# A helical minibinder against a Nocardioides SCO family protein

The starting design is a helical minibinder of 88 residues that rests mainly on its fourth helix and the short tail beyond it. Its target, an SCO family protein from Nocardioides, presents a site made largely of loops.

Target sequence: MGSPRTRRARAGAAAAVASLLVLTACGGTERLEPASAESGGGMHGDTLDEPYVVPELTLTDTEGEDFDLVTDTDAPLTLVFFGFTNCPDVCNVVMSSLASARTRLSDAQREDLDVVFVTTDPARDDEATIRSYLDRFDPSFTGLTADIPTLTEAASAFSIFFEKGDRLPSGGYDVAHGSYVAAVTTDAEGRDRVPVVWDEQTSAAQFAEDVSTLLAR

Starting design: GYSEKEIEKVFKEMLKLLDKKLPYKELFKKFKKVLEKNLKTKKQRAKMAEELIEKVKNGDLKDFKSKEDYKRFMYAAYDLDHALRIKR

Backbone model:
């Protein structure tokens, strides 16, 4: 009895594979849409037509020292992320991706890059808690806290809303899931701006590519 | 800028949408359409989103029926401001 190979198996396999398994979401023009890897304008992150203005605001670092968002960010590129240490998963993914991105850079690029974490839950995230959290990812990361009015003003400048007054059972606030990582650079007039933001789905490779591009400018 | 009257018109249209208890994605899309109905360019809509945020940021919340409506409005307004700044 010869090999009873049927044409149905080949035709069926070809038809089933071709039609329904390519699910790509476009790279986000809006925060609420799933991001895709498609680069729009040469960056994986979103380039802003009107960059955010970084305010002169004094926060407190994890050593208890004053830290001004403008005057204490000396690197050519600073990445800023607003989050909190008891975040169920998204903050950890972002921080892990930033740490991994940093390992992909050259020594010269790493010297030109600062990563700054700003808590949105200062009641639970004291300086020691923030430092211990960041050390799990990268000891070079800067951690910042402040009172709620200062943190609200800082977040608002990055187009991040969070609301004080909603209390968690632990005594913290119900904070926004602000998921943006913001690139802070100094413009030609010597002013700190945010020309690029990344959503929470940005991979370490995408961060590293975009950081390399921004540092080469 | 926009006059206080123009800002108030858009604000009132958006407040009416909060009464419908829409899922957030649908609320956001309808807020976007309110801006598109009233303003023709992306730059005009971005400026209006900023004006709406400033109007409410220091307000006494009495225009909102609940704190939840205030929060939903502000989340949507900030998301619109961000989306309207994206170059593409």
């Amino acid at each position: 009895m010869g090999s009873p190979r049927t044409r149905r198996a080949r035709a069926g396999a070809a038809a089933a594979v071709a039609s329904l398994l390519v699910l790509t979401a476009c790279g986000g023009t809006e925060r609420l849409e799933p991001a895709s890897a498609e680069s729009g304008g040469g960056m994986h992150g979103d380039t802003l037509d009107e960059p955010y203005v970084v305010p002169e605001l004094t926060l407190t670092d994890t050593e208890g020292e004053d830290f001004d968002l403008v005057t204490d960010t000396d690197a050519p590129l600073t990445l800023v992320f607003f989050g909190f240490t008891n975040c169920p998963d998204v903050c950890n993914v972002v921080m892990s991706s930033l740490a991994s991105a940093r390992t992909r850079l050259s020594d010269a690029q790493r010297e030109d890059l600062d990563v700054v974490f700003v808590t949105t839950d200062p009641a639970r995230d004291d300086e020691a808690t923030i430092r211990s959290y960041l050390d799990r990812f990268d000891p070079s990361f800067t951690g910042l806290t402040a009172d709620i009015p200062t943190l609200t003003e800082a977040a608002s400048a990055f187009s991040i809303f969070f609301e004080k007054g909603d209390r968690l059972p632990s005594g913290g606030y119900d904070v926004a899931h602000g998921s943006y990582v913001a690139a802070v650079t100094t413009d030609a007039e010597g002013r700190d701006r945010v020309p690029v933001v990344w959503d929470e789905q940005t991979s370490a490779a995408q961060f590293a590519e975009d950081v390399s591009t921004l540092l080469a400018r | 800028g926009y006059s206080e009257k123009e800002i108030e018109k858009v604000f009132k249209e958006m407040l009416k949408l909060l009464d419908k208890k829409l899922p957030y994605k649908e609320l956001f899309k309808k807020f976007k359409k309110v801006l598109e109905k009233n303003l023709k360019t992306k730059k005009q809509r971005a400026k209006m989103a900023e004006e709406l945020i400033e109007k409410v940021k220091n307000g006494d919340l009495k225009d909102f029926k609940s704190k939840e409506d205030y929060k939903r409005f502000m989340y949507a307004a900030y998301d619109l401001d961000h989306a309207l700044r994206i170059k593409r």

Binder Tyr70, Met74, Tyr75 and Tyr78 gather around target Phe161. On one side, binder Lys67 and Lys71 form salt bridges with target Glu163 and Asp166, respectively. On the other, binder Arg85 and Lys87 pair their backbones with those of target Asp49 and Thr47. All structures and binding outcomes described here are computed, and none has been measured.

## 1. F28I, Y70F and Y75F

The first candidate combines F28I, at a helix 2 position with no lasting target contact, with Y70F and Y75F, which remove the hydroxyls from tyrosines lying against target Phe161.

Predicted binding is reduced, and the start remains the working design. Both rings still meet Phe161, and binder Phe75 also reaches target Ala176 and His177, but the binder moves and its Lys71 loses the salt bridge to target Asp166. That loss may outweigh the added packing, although no single mutation can be blamed.

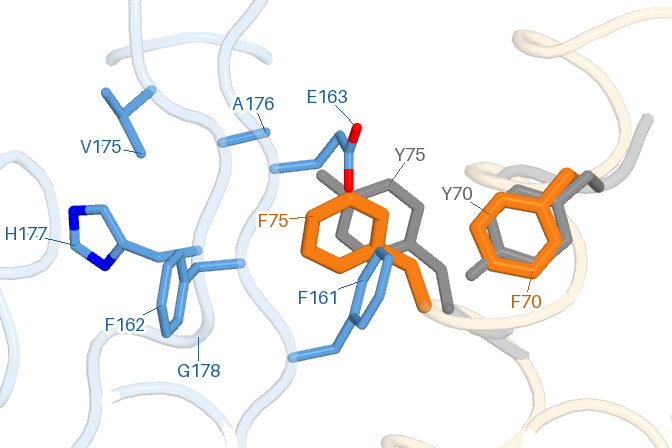
Y75F and Y70F near target Phe161, Ala176 and His177, with old side chains in gray, new ones in orange and target residues in blue. Here and below, any dashes link polar atoms that lie close in one sampled model; only those that persist from model to model count as bonds in the text.

## 2. K57R, Y78H and A83Y

K57R replaces a helix 3 lysine that grazes target Ser156. In helix 4, Y78H replaces a tyrosine that hydrogen-bonds to Ser156 and lies against target Ser159, Ile160 and Phe161, while A83Y enlarges a residue with no regular partner.

Together they are expected to enhance affinity, and all three enter the working design. Binder Arg57 hydrogen-bonds to target Ser156, the histidine keeps most of the tyrosine's contacts, and binder Tyr83 brushes target Arg31. Binder Lys25 also gains packing against target Val175. A better polar fit around Ser156 is plausible, but the individual contributions are unresolved.

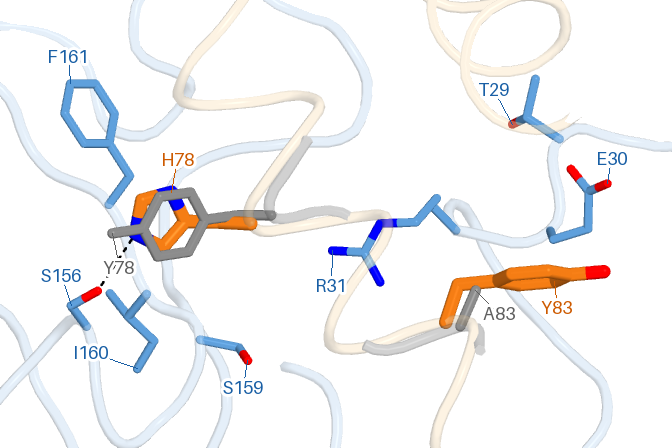
Y78H and A83Y with target Arg31, Ser156, Ser159 and Phe161.

## 3. I53V

I53V removes one carbon from a helix 3 isoleucine that only skims target Ser156.

The mutation is predicted to destabilize the complex severely, and Ile53 stays. No reliable bound arrangement emerges. So light a contact does not explain the effect; the isoleucine may instead support the packing of the binder's own helices.

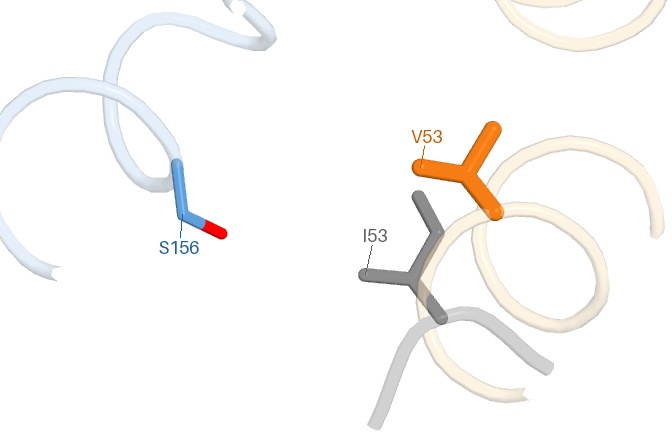
I53V beside target Ser156.

## 4. E68Y

Early in helix 4, E68Y puts an aromatic ring in place of a glutamate that hydrogen-bonds to target Tyr173.

Predicted binding is greatly reduced, so the glutamate is kept. The tyrosine finds no consistent partner, and the binder shifts, parting its Tyr24 and Lys25 from target Val175. The carboxylate, a good acceptor for a tyrosine hydroxyl, probably helps locate this target loop.

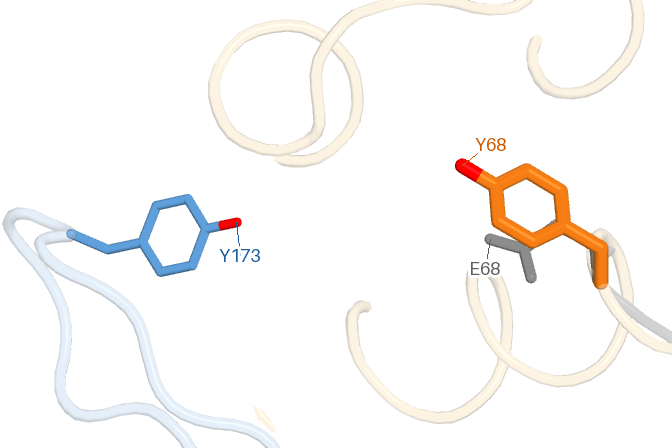
E68Y beside target Tyr173.

## 5. E68Y and K71L

Here E68Y, again replacing the partner of target Tyr173, is paired with K71L. Binder Lys71, one helical turn along, rests against target Glu163 and bridges to target Asp166.

The pair is expected to reduce affinity sharply and is set aside. Both new side chains reach target Leu168, and the leucine also meets target Phe161 and Glu163. However, the binder moves and loses packing against target Tyr173 and Val175. New nonpolar contacts appear to be a poor exchange for the polar ones removed.

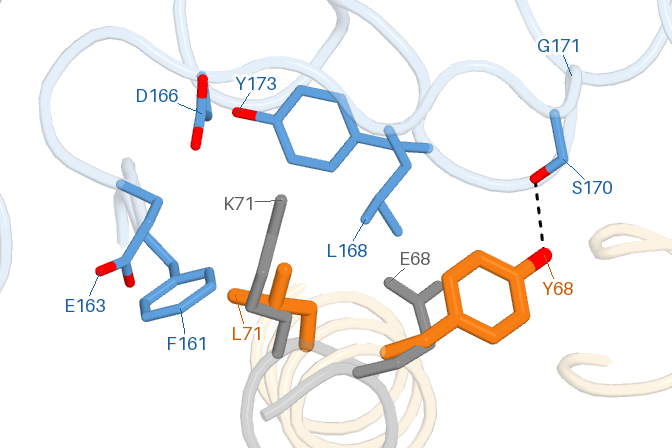
K71L and E68Y among target Phe161, Glu163, Asp166, Leu168 and Tyr173.

## 6. K25Y

K25Y alters a helix 2 lysine that lies along target Asp174 and Val175.

A large destabilization of the complex is predicted, and Lys25 remains. The tyrosine engages a different segment, target Glu30 and Arg31, with a hydrogen bond to the Glu30 backbone. Meanwhile, binder Arg72 loses its packing against target Tyr173. A flexible, positive side chain likely suits the neighborhood of Asp174 better than a neutral ring.

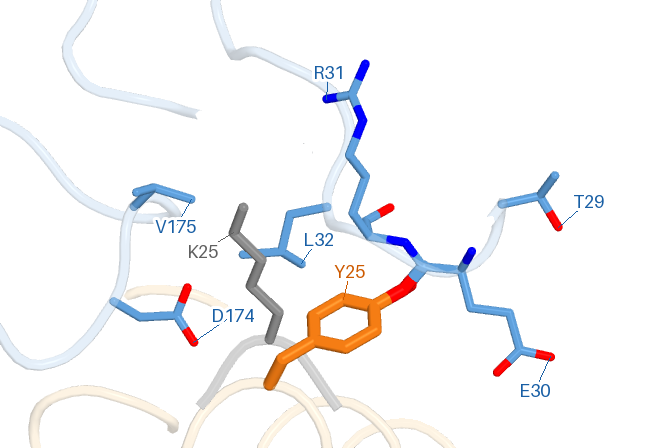
K25Y with target Glu30, Arg31, Asp174 and Val175.

## 7. R88M

R88M removes the side-chain charge of the binder's last residue, which lightly touches target Glu38 and Asp49.

Predicted binding is reduced, and the arginine is retained. Methionine makes only glancing contact with target Gly40 and Asp49, and the repositioned binder loses the packing of helix 2 against target Val175. Even a loosely held arginine may supply useful attraction to an acidic surface.

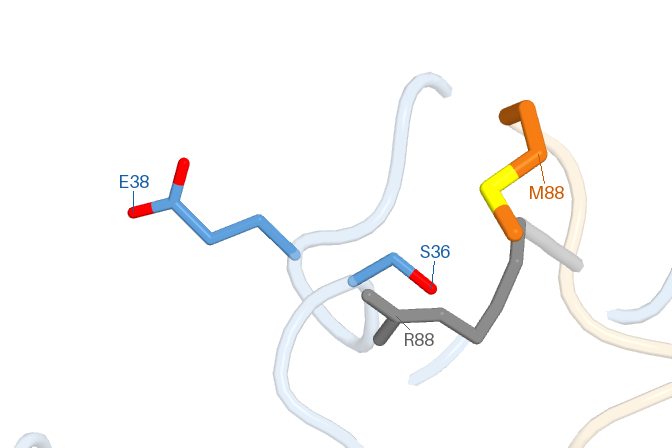
R88M near target Ser36 and Glu38.

## 8. R85M

R85M falls at the end of helix 4. Besides its backbone pairing with target Asp49, the arginine lies against target Leu48, Glu50 and Tyr52 and hydrogen-bonds to the target backbone at Glu50 and Pro51.

This mutation is expected to reduce affinity drastically and is not adopted. The candidate cannot be placed on the target with any certainty. Methionine offers a long nonpolar chain but cannot donate hydrogen bonds as a guanidinium group does, which suggests that those bonds anchor this end of the helix.

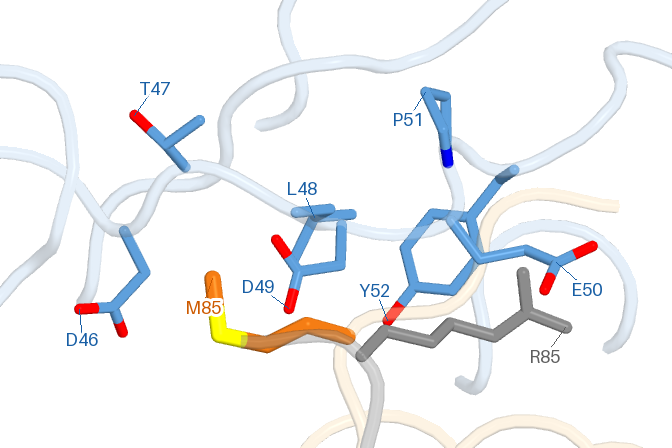
R85M, laid onto the earlier design's pose, with target Leu48, Asp49, Glu50, Pro51 and Tyr52.

## 9. K71L

K71L now appears alone, replacing the lysine that contacts target Glu163 and pairs with target Asp166.

The complex is predicted to be strongly destabilized, so Lys71 stays. Leucine sits against target Phe161 and Glu163, and binder Lys67 takes over the bridge to Asp166. Yet binder Glu68 loses its bond to target Tyr173, and helix 2 its packing against target Val175. Taken with candidate 5, this suggests that the charge is needed at position 71 itself.

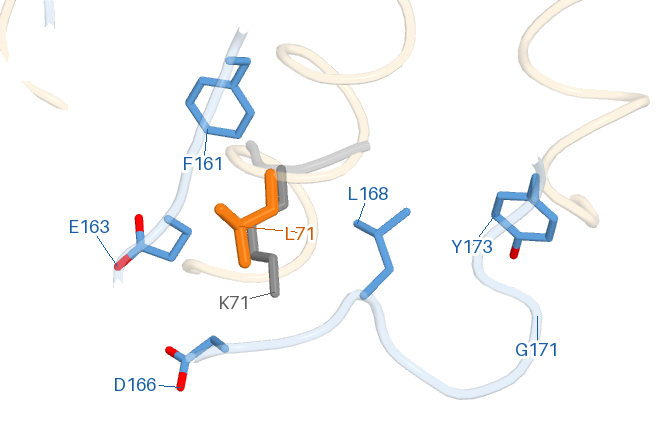
K71L among target Phe161, Glu163, Asp166 and Tyr173.

## 10. D81N

D81N turns a helix 4 aspartate, hydrogen-bonded to target Ser159, into a neutral amide of similar shape.

Predicted binding is improved, and Asn81 joins the working design. It preserves the bond, while binder His78 gains hydrogen bonds to the same serine and binder Lys71 reaches target Phe161. Binder Arg57 gives up its bond to target Ser156, and helix 2 its packing against target Val175. Shedding negative charge near an acidic target while still satisfying Ser159 may account for the gain.

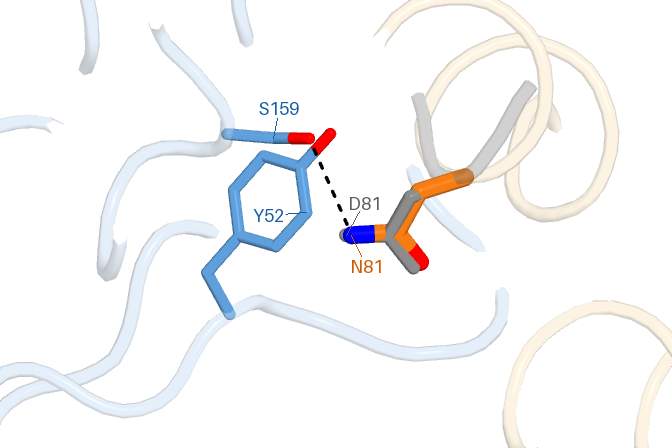
D81N with target Tyr52 and Ser159.

## 11. A46R, R57K and N81D

A46R lengthens a helix 3 alanine that has no stable target contact. R57K and N81D restore starting residues, replacing an arginine that brushes target Thr152, Glu153 and Ser156 and the asparagine bonded to target Ser159.

Predicted binding is essentially unchanged, and the working design stands. Binder Arg46 forms a salt bridge with target Glu50, and the aspartate keeps the Ser159 bond, but binder Lys67 loses its bridge to target Glu163. Gains and losses may simply cancel.

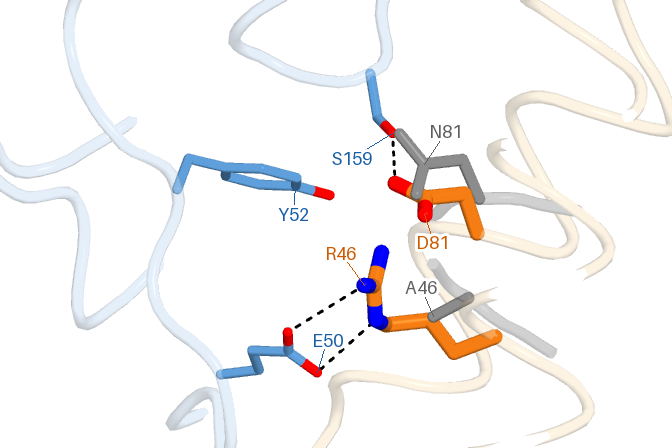
N81D and A46R with target Glu50, Tyr52 and Ser159.

## 12. K87T

In the tail, K87T shortens a lysine that lies against target Thr47 and Asp49 and pairs with the Thr47 backbone.

The mutation is expected to reduce affinity and is dropped. Threonine keeps these contacts and adds hydrogen bonds to both residues, while binder His78 trades a bond to target Ser159 for one to target Ser156. Exposed hydrogen bonds compete with water, so the additions may not repay the lost positive charge.

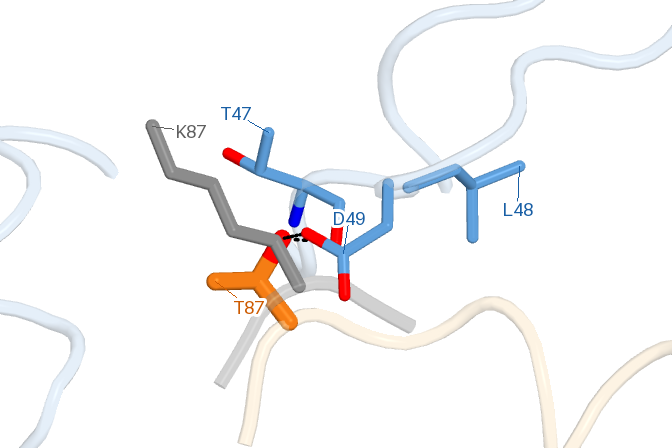
K87T beside target Thr47, Leu48 and Asp49.

## 13. Y24F, I53L and Y70P

Y24F removes the hydroxyl from a helix 2 ring touching target Tyr173. I53L reshapes a side chain that grazes target Ser156 and Ser159, and Y70P replaces a ring resting on target Phe161.

Predicted binding is greatly reduced, with no dependable placement of the binder, and none of the three is kept. Proline is a natural suspect because it interrupts backbone hydrogen bonding in helix 4. However, position 53 was also sensitive in candidate 3, so the cause remains open.

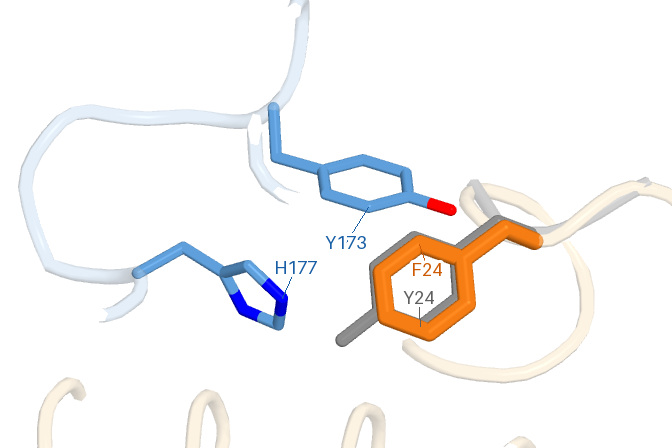
Y24F, laid onto the earlier design's pose, near target Tyr173 and His177.

## 14. R57Y and Y75V

R57Y replaces the arginine that skims target Thr152, Glu153 and Ser156, while Y75V shrinks a tyrosine bordering target Phe161.

The combination is predicted to destabilize the complex and is not carried forward. Binder Tyr57 settles against Thr152 and Ser156, and the valine meets target Thr29 and Phe161. As in candidate 1, replacing binder Tyr75 coincides with loss of the bridge from binder Lys71 to target Asp166. The tyrosine may help organize that region, though neither candidate isolates it.

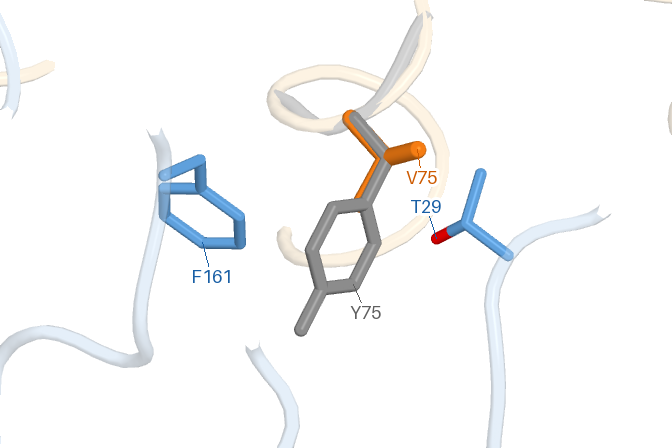
Y75V with target Thr29 and Phe161, the old binder laid onto the new pose.

## 15. E50K and A76I

E50K reverses a charge in helix 3, and A76I adds bulk in helix 4. Neither position has a persistent target contact in the working design.

The pair is predicted to stabilize the complex, and both are kept. Neither new side chain engages the target steadily, but binder Tyr24 gains packing against target Asp174 and Val175, and binder Lys25 bridges to Asp174. The effect seems indirect. Lysine may relieve repulsion, since binder Glu50 lies near target Glu50 in the starting design, and isoleucine may adjust the packing between binder helices.

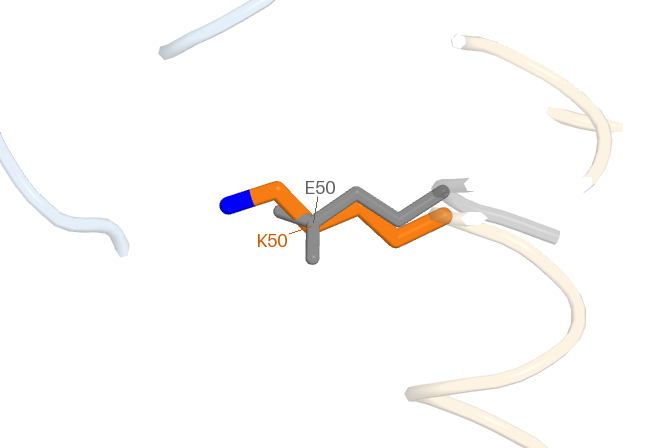
E50K on the binder, with no target residue close enough to be drawn.

## The final design

Candidate 15 is the best design overall, with predicted binding greatly improved over the start and a confidently modelled interface. It carries E50K, K57R, A76I, Y78H, D81N and A83Y.

Final sequence: GYSEKEIEKVFKEMLKLLDKKLPYKELFKKFKKVLEKNLKTKKQRAKMAKELIEKVRNGDLKDFKSKEDYKRFMYIAHDLNHYLRIKR

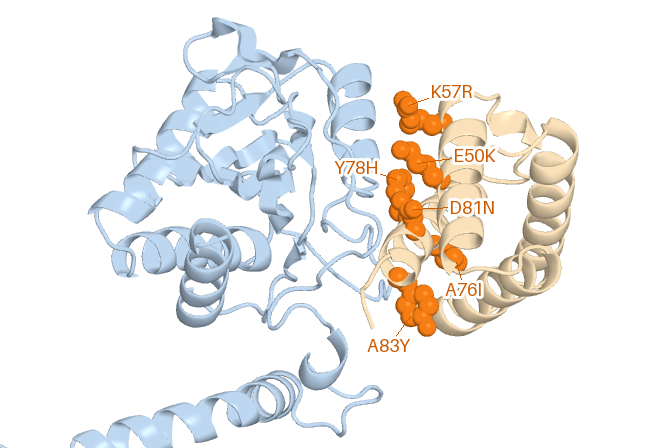
The whole final complex, with the target in pale blue, the binder in pale orange and side chains that differ from the start as orange spheres.

## What this target wants from a binder

The predictions favor a helix that surrounds target Phe161 with aromatic and nonpolar side chains, here binder Tyr70, Met74, Tyr75 and His78. Polar groups complete the fit: in the final model, binder Tyr75 hydrogen-bonds to target Asp166 and Gly171, binder His78 and the neutral Asn81 to target Ser159, and binder His82 to target Asp46, Tyr52 and His177.

Around this center, they favor positive side chains facing the target's acidic loops, with lysine at binder positions 25, 67, 71 and 87 and arginine at 85 and 88. Binder Glu68 is an acid worth keeping, and binder Ile53 is best preserved despite its slight contact.

The predictions argue against trading these charged side chains for neutral ones, even when new contacts appear, and more tentatively against replacing binder Tyr75 or putting proline in helix 4.